Nanobody variants against protein YffB

The target is protein YffB from Alphaproteobacteria: MVTLYGIKNCDTMKKAWSWLDAHEISYTFHDYRVSGIDKPKLEAWCRELGWEKVLNKGSTTFRELPEADRQGLDEKKAIALMLAQPTMIKRPVLDLGDRRILAFKPDVYAAAFSRAR

The starting nanobody, numbered sequentially rather than by an antibody scheme, is: EVQLVESGGGLVQAGGSLRLFCAASGFTDDTLSMAWLRQAPGKRREWVATINFAGTPFYADSVKDRFTISRDNAKNTVSLQMNSLKPEDTAIYFCARKEEGGSPRLPESYDYWGQGTQVTVSS

Predicted structure:
Amino acid sequence: MVTLYGIKNCDTMKKAWSWLDAHEISYTFHDYRVSGIDKPKLEAWCRELGWEKVLNKGSTTFRELPEADRQGLDEKKAIALMLAQPTMIKRPVLDLGDRRILAFKPDVYAAAFSRAR
Amino acid sequence: EVQLVESGGGLVQAGGSLRLFCAASGFTDDTLSMAWLRQAPGKRREWVATINFAGTPFYADSVKDRFTISRDNAKNTVSLQMNSLKPEDTAIYFCARKEEGGSPRLPESYDYWGQGTQVTVSS
């Protein structure tokens, strides 16, 4: 099962949707703003990928945090911030079951789905 | 509770144009792809066009450059502008929606269907 995580109103998300549809990949969309994210899943992503890559410091949500909340970041604090406001999680995240791909790049997605030759 | 309602079908001369309209209601997830499929008498359902939430369209080769699918996400509606109609476009046209992304070309992958609207193209 392939799951695409993110939000609806993001240009990069639109590119990921359209790529998956064009290549006839079956997937489910998980909207962070509708369903949030469960803590064990986010913890597993941070173990796999590193919390620094999962946390989107470029998001408006992160940049608007009080300065005290943006300082002294570690994995525990980053997870707490992202659970409270999931729009600080990187998007898209493509969950292939056995691993996650952060961000959308067409060549990376193509490599992920072309292994069946 | 969930409903897809097609309109705009009718009789038109070959070379003419027609616009189909589909209104969706009762769906809680507005990110699903919306599609048009058609069935001519004695034939299997055939995929015509799909548009995803991003507004990216996909077309069957037989209708490419003649048909334009468009979507209004705020109104949860989809339309199909059909130009340069041919007698072989004669069919019942169905609005359809999937529960999952991907595989726009497979009629069996669509989970929700309207009742259909007849399009007849005379020579």

All structures and binding effects here are computed predictions, not laboratory measurements.

Problem. The baseline, meaning the best design so far, is initially the starting nanobody. Its T31 in CDR1 lies against target K8 and F29, and its F58 in CDR2 against target D21 and A22. Is it improved by T31→I with F58→P?

Solution. It appears not; predicted binding is far worse, with no reliable placement on the target. Proline may distort CDR2 while removing an aromatic contact, but either substitution could be responsible.

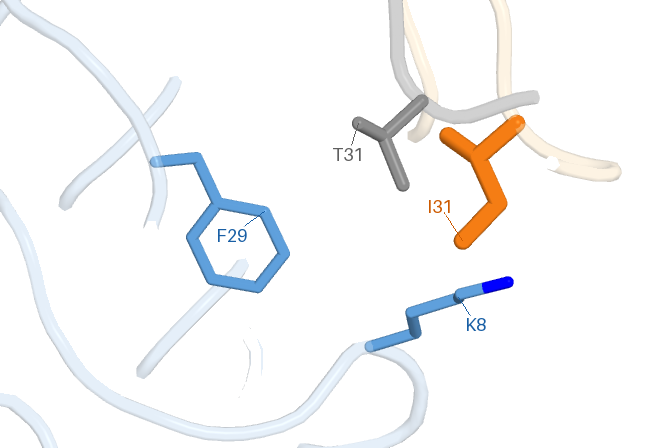
T31→I overlaid on the baseline pose near target K8 and F29, with the old side chain gray, the new one orange and target residues blue. Dashes in these pictures mark polar contacts in a single prediction; the text follows the consensus of the predictions, so the two can differ.

Problem. Binder P104 in CDR3 only grazes target D21 and E24. What verdict would you give P104→L?

Solution. Favourable; modelled binding goes up, and this variant becomes the baseline. L104 rests against target E24 and makes a backbone hydrogen bond to it. Binder S103 also gains a hydrogen bond to E24, and binder E100 now meets target T28. Replacing proline frees a backbone NH and probably lets the loop settle closer.

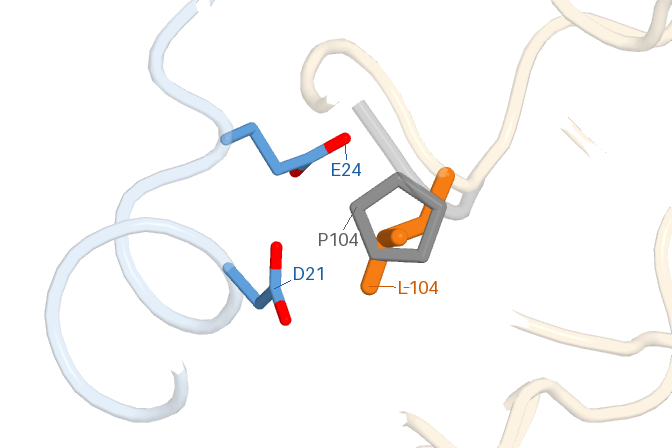
P104→L beside target D21 and E24.

Problem. Binder D30 in CDR1 forms a salt bridge with target K8, while G101 in CDR3 hydrogen-bonds to target Y27, backbone to backbone. Following D30→W and G101→W, how does the variant compare with the baseline?

Solution. It is predicted to bind far worse. No dependable complex emerges; the lost charge pair, the bulk of the tryptophans, or both may be responsible.

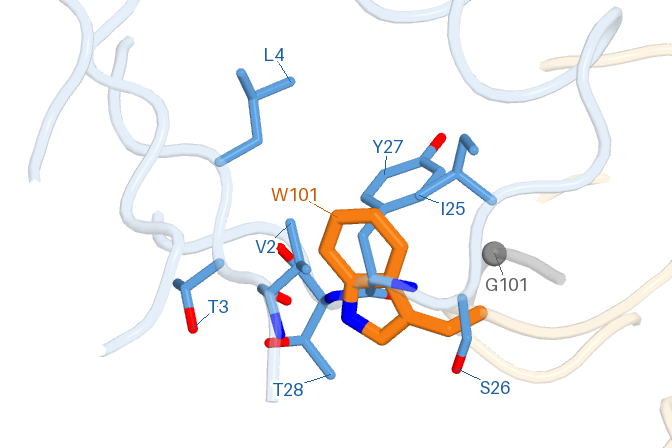
G101→W overlaid on the baseline pose near target I25, S26, Y27 and T28.

Problem. Binder S33 in CDR1 brushes target D21, and R105 in CDR3 forms a salt bridge with target E24. Is S33→G with R105→N worth making?

Solution. Probably not; binding is predicted to fall steeply, and the binder's position becomes uncertain. Neutral asparagine cannot keep the salt bridge, and glycine may loosen CDR1, though their effects are not separated.

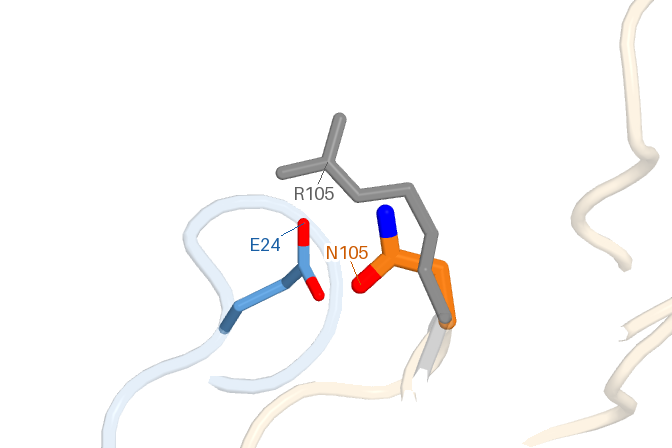
R105→N overlaid on the baseline pose beside target E24.

Problem. Binder T56 in CDR2 touches and hydrogen-bonds to target S18, while E100 in CDR3 leans on target T28. Does T56→I with E100→Q strengthen binding?

Solution. No, computed binding gets much weaker. Q100 keeps the T28 contact, but I56 has no hydroxyl and hardly reaches S18. The lost hydrogen bond is the likelier cause, although the pairing leaves this unproven.

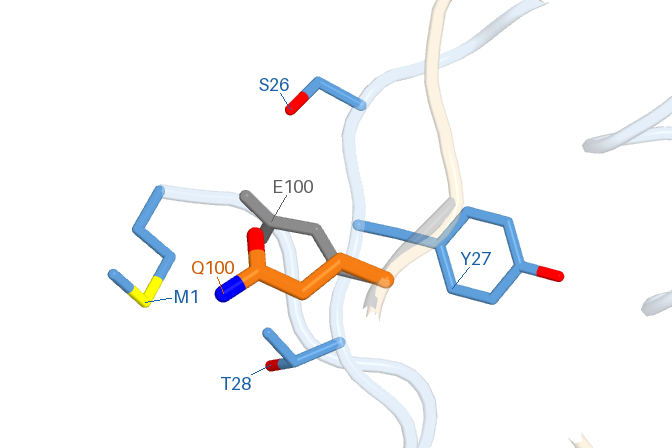
E100→Q near target S26, Y27 and T28.

Problem. Binder N52 in CDR2 hydrogen-bonds to S18 and D21 on a target helix, and S103 in CDR3 to target E24. Is N52→L with S103→N bad news for binding?

Solution. Yes, predicted binding suffers badly, leaving no trustworthy arrangement. Leucine cannot replace the amide's hydrogen bonds, and the longer N103 may also fit poorly beside E24.

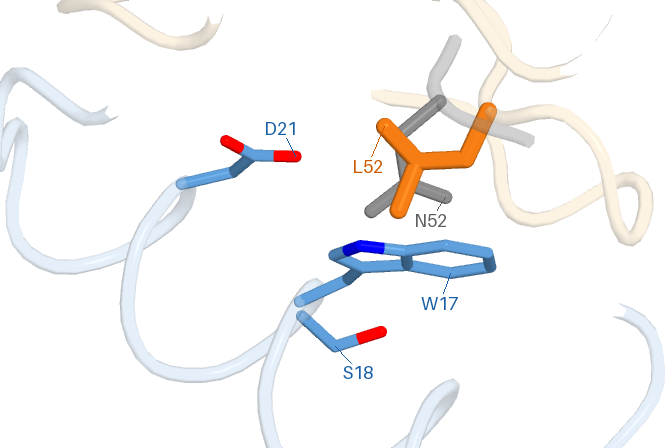
N52→L near target W17, S18 and D21.

Problem. Binder F53 in CDR2 sits against target K8 and W17. Is the binder improved by F53→E?

Solution. It appears not; modelled binding worsens greatly, and the complex is poorly defined. Although glutamate could pair with lysine, this spot seems to need a ring against the tryptophan and the lysine's hydrocarbon stem.

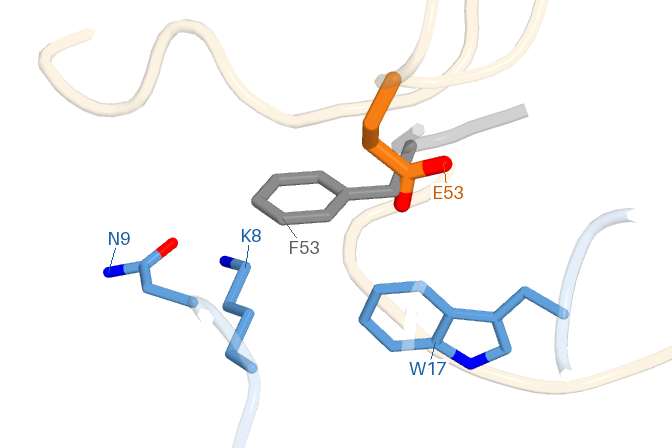
F53→E near target K8, N9 and W17.

Problem. Binder S33 makes only glancing contact with target D21. What verdict would you give S33→D?

Solution. Unfavourable; predicted binding goes far down, with no convincing placement. The new carboxylate probably repels D21, so even a marginal contact can restrict which charge fits.

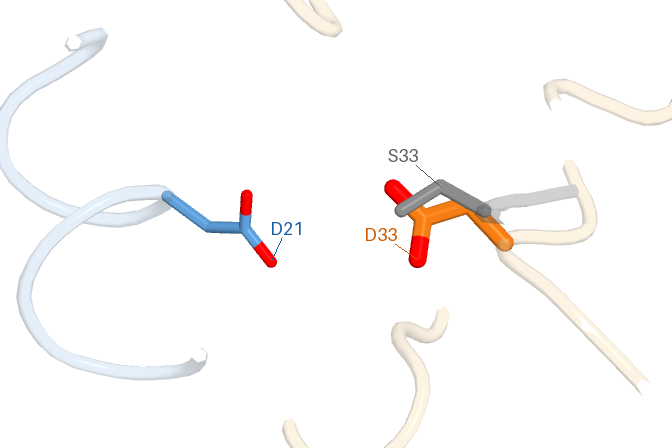
S33→D beside target D21.

Problem. Binder T31 touches target K8 and F29, and binder N52 hydrogen-bonds to target S18 and D21. Following T31→E and N52→D, how does the variant compare with the baseline?

Solution. It is expected to bind far worse, and its contacts are uncertain. Aspartate keeps asparagine's shape but replaces a hydrogen-bond donor with negative charge near D21, while glutamate may suit F29 poorly. Either could explain the drop.

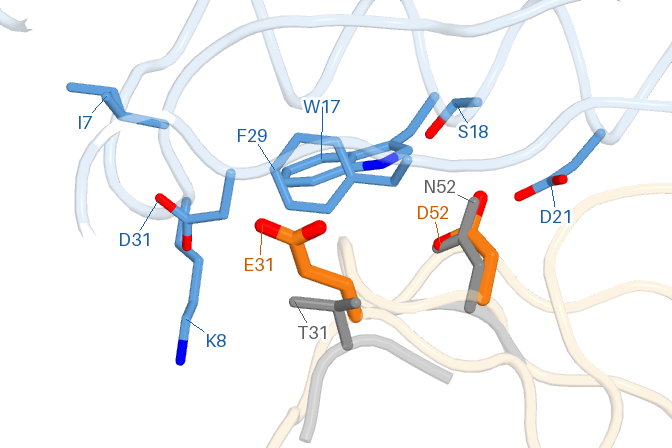
T31→E and N52→D overlaid on the baseline pose near target K8, S18, D21 and F29.

Problem. Binder A54 in CDR2 rests its methyl group on target K14. Is A54→S worth making?

Solution. Probably not; binding is predicted to fall. S54 keeps the K14 contact and adds a hydrogen bond to target S18, so the contacts do not explain the loss. Perhaps stripping water from the hydroxyl costs more than the bond repays.

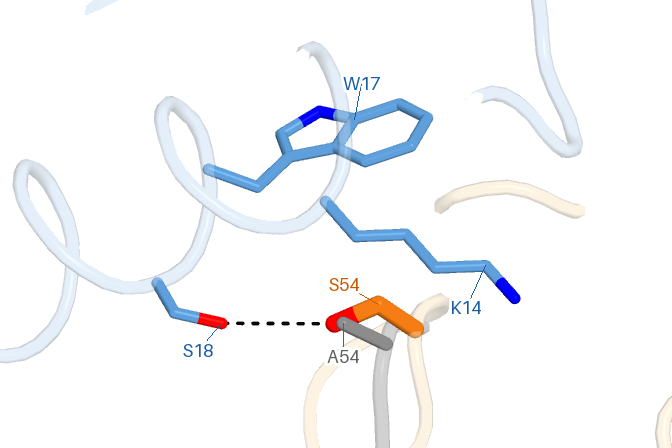
A54→S near target K14, W17 and S18.

Problem. Binder F53 lies against target K8 and W17, and binder E100 against target T28. Does F53→Y with E100→Q strengthen binding?

Solution. Yes, predicted binding strengthens, and both substitutions enter the baseline. Each residue keeps the same partners, so the contacts offer no explanation. Tyrosine preserves the ring and glutamine removes a charge, but neither can be credited alone. Q100's presence here also points to I56 as the trouble in the earlier pairing.

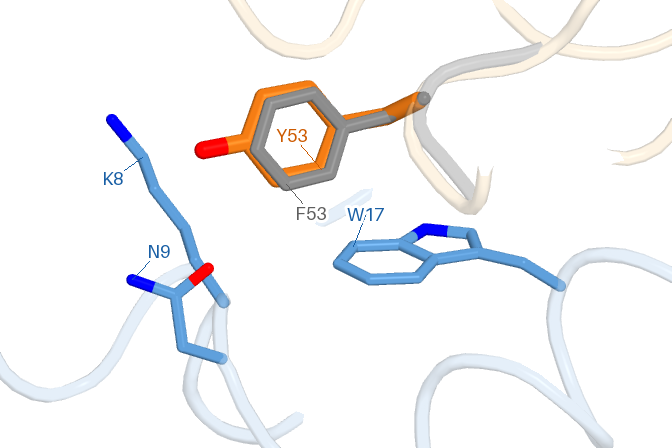
F53→Y near target K8, N9 and W17.

Problem. Binder Y53 contacts target K8 and W17, and its neighbour A54 contacts target K14. Is the binder improved by Y53→F with A54→V?

Solution. It appears not; computed binding worsens. F53 keeps the same partners, V54 reaches W17 as well as K14, and binder T31 also meets W17. These added contacts do not account for the decline, which might reflect the missing tyrosine hydroxyl or valine's branched shape.

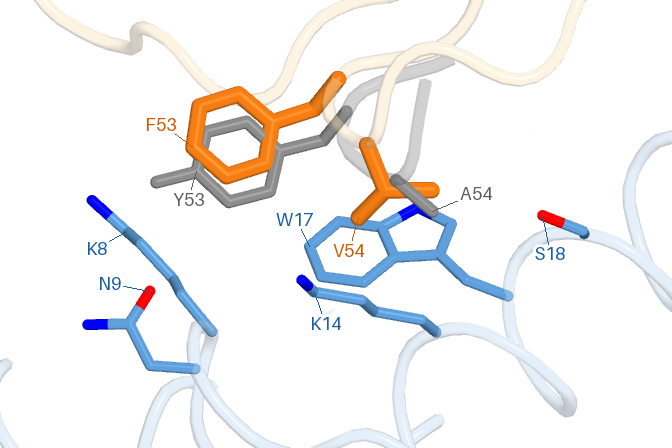
Y53→F and A54→V near target K8, K14 and W17.

Problem. Binder D30 pairs with the charge of target K8, while binder N52 hydrogen-bonds to target S18 and D21. What verdict would you give D30→P with N52→I?

Solution. Unfavourable; modelled binding drops sharply, and no clear binding mode remains. Neither new side chain can make those polar interactions, so both CDR1 and CDR2 plausibly lose an anchor.

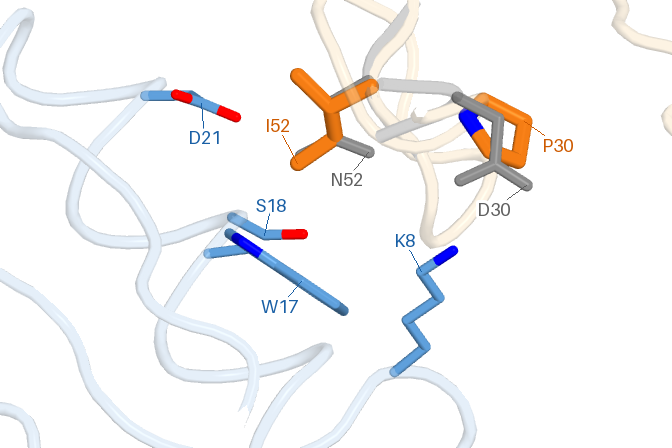
D30→P and N52→I overlaid on the baseline pose near target K8, S18 and D21.

Problem. Binder F58 covers target D21 and A22, and binder R105 forms its salt bridge with target E24. Following F58→I and R105→L, how does the variant compare with the baseline?

Solution. Its predicted binding is far worse, and it cannot be placed reliably. Leucine forfeits the charge pair, and isoleucine may cover the helix less well than a flat ring. Their shares of the loss are unknown.

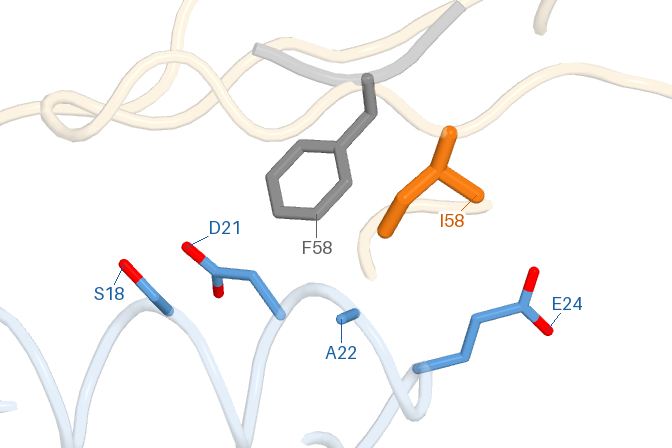
F58→I near target S18, D21, A22 and E24.

Problem. Binder N52 links target S18 and D21, while binder R105 pairs with target E24. Is N52→W with R105→K worth making?

Solution. Probably not; a large fall in binding is predicted, with no settled pose. Lysine retains the positive charge, so crowding by tryptophan is the stronger suspect, though arginine's reach may matter too.

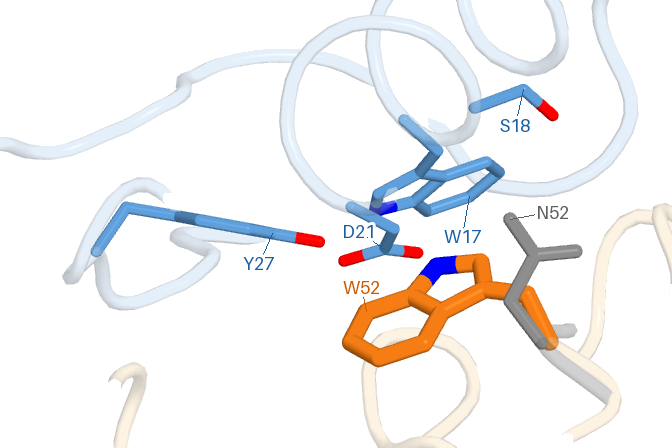
N52→W overlaid on the baseline pose near target W17, S18, D21 and Y27.

Problem. Binder N52 hydrogen-bonds to target S18 and D21, and the adjacent Y53 leans on target K8 and W17. Does N52→Q with Y53→F strengthen binding?

Solution. No, modelled binding gets much weaker, and the interface becomes uncertain. Earlier designs hold a defined pose with F53, which suggests that glutamine's extra methylene puts the amide out of position.

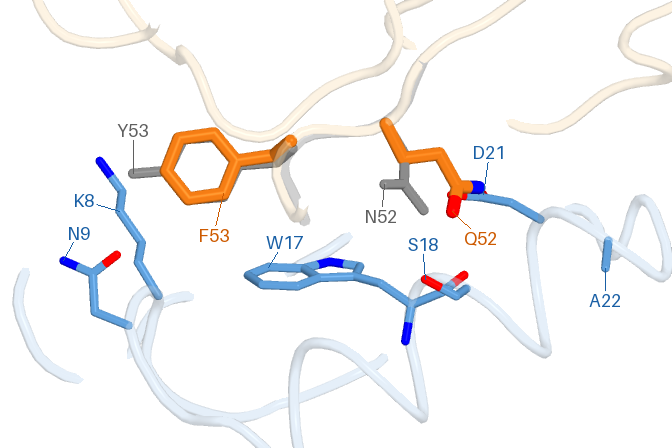
N52→Q and Y53→F overlaid on the baseline pose near target K8, W17, S18 and D21.

Problem. Binder N52 offers a neutral amide to target S18 and the acidic D21. Is N52→K alone bad news for binding?

Solution. Yes, predicted binding suffers severely, and no credible complex results. Attraction to D21 apparently cannot replace a short amide that fits both partners. This isolates position 52 as sensitive, in line with every paired substitution there.

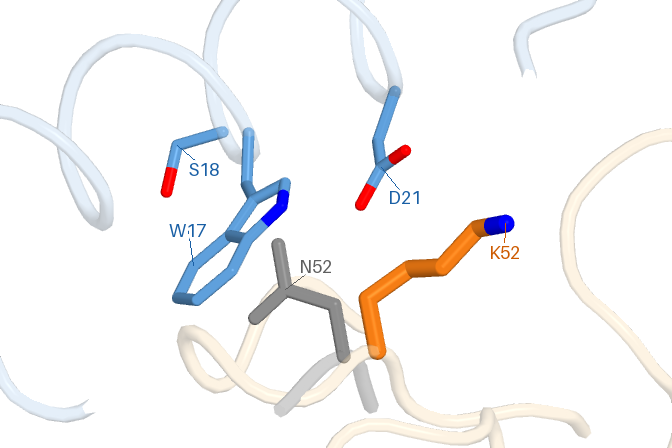
N52→K near target W17, S18 and D21.

Problem. Binder L32 in CDR1 has no consistent contact with the target, and binder A54 touches target K14. Is L32→G with A54→F bad news for binding?

Solution. No, good news: predicted binding rises, and both substitutions join the baseline. F54 nestles among target K8, M13, K14 and W17, and binder T31 gains contact with W17. The ring probably fills a largely nonpolar patch that smaller side chains cannot span. G32 still makes no regular contact, but it may contribute by altering CDR1's shape.

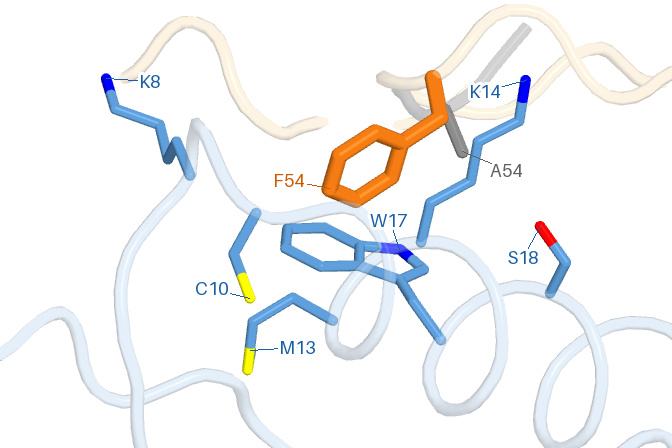
A54→F among target K8, M13, K14 and W17.

Problem. Binder F58 lies over target D21 and A22, and binder G101 shares a backbone hydrogen bond with target Y27. Is the binder improved by F58→Y with G101→R?

Solution. It appears not; computed binding is about the same, so the baseline stays. Y58 keeps its partners and adds a hydrogen bond to the backbone of target S18. R101 lies against target W17 and Y27, but the backbone bond to Y27 disappears, as does one between binder G102 and target I25. Gains and losses may cancel.

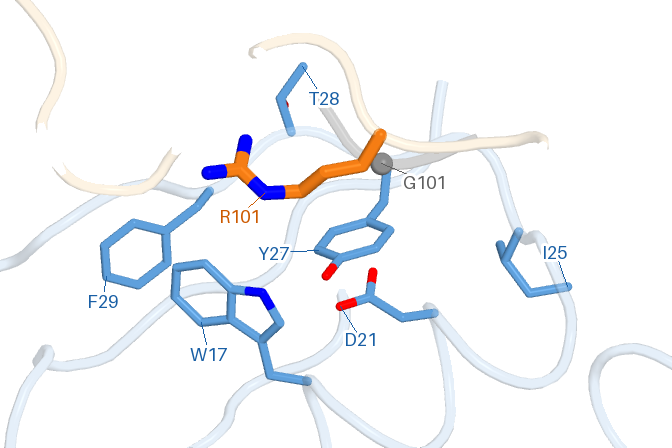
G101→R near target W17, I25 and Y27.

The best design overall carries L32→G, F53→Y, A54→F, E100→Q and P104→L. It has a confidently modelled interface and is predicted to bind far better than the start. Its sequence is: EVQLVESGGGLVQAGGSLRLFCAASGFTDDTGSMAWLRQAPGKRREWVATINYFGTPFYADSVKDRFTISRDNAKNTVSLQMNSLKPEDTAIYFCARKEQGGSLRLPESYDYWGQGTQVTVSS

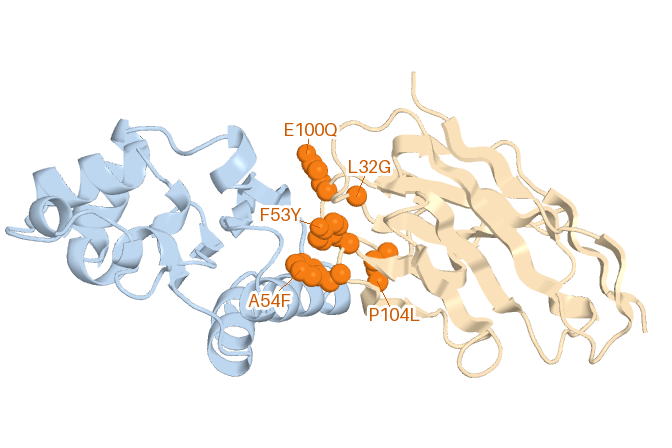
The final complex, with the target pale blue, the binder pale orange and side chains that differ from the start as orange spheres.

Against YffB, the predictions favour aromatic side chains in CDR2: binder Y53 and F54 around target K8 and W17, with F54 extending to M13 and K14, and a ring at binder 58 over target D21 and A22. Short polar residues complete the hold on the helix, above all binder N52, bonding to target S18 and D21, and probably binder T56, bonding to S18.

In CDR1, the favoured design keeps acidic D30 opposite target K8, and T31 against target K8, W17 and F29. In CDR3, G101 and G102 bond to the backbone of target Y27 and I25, while S103, L104 and positively charged R105 gather around target E24. Support for many of these positions comes only from modelled contacts or paired substitutions.

The predictions argue against replacing binder N52, placing an acid at 33 or 53, using serine at 54, or keeping proline at 104. An extra contact or hydrogen bond does not by itself ensure better predicted binding.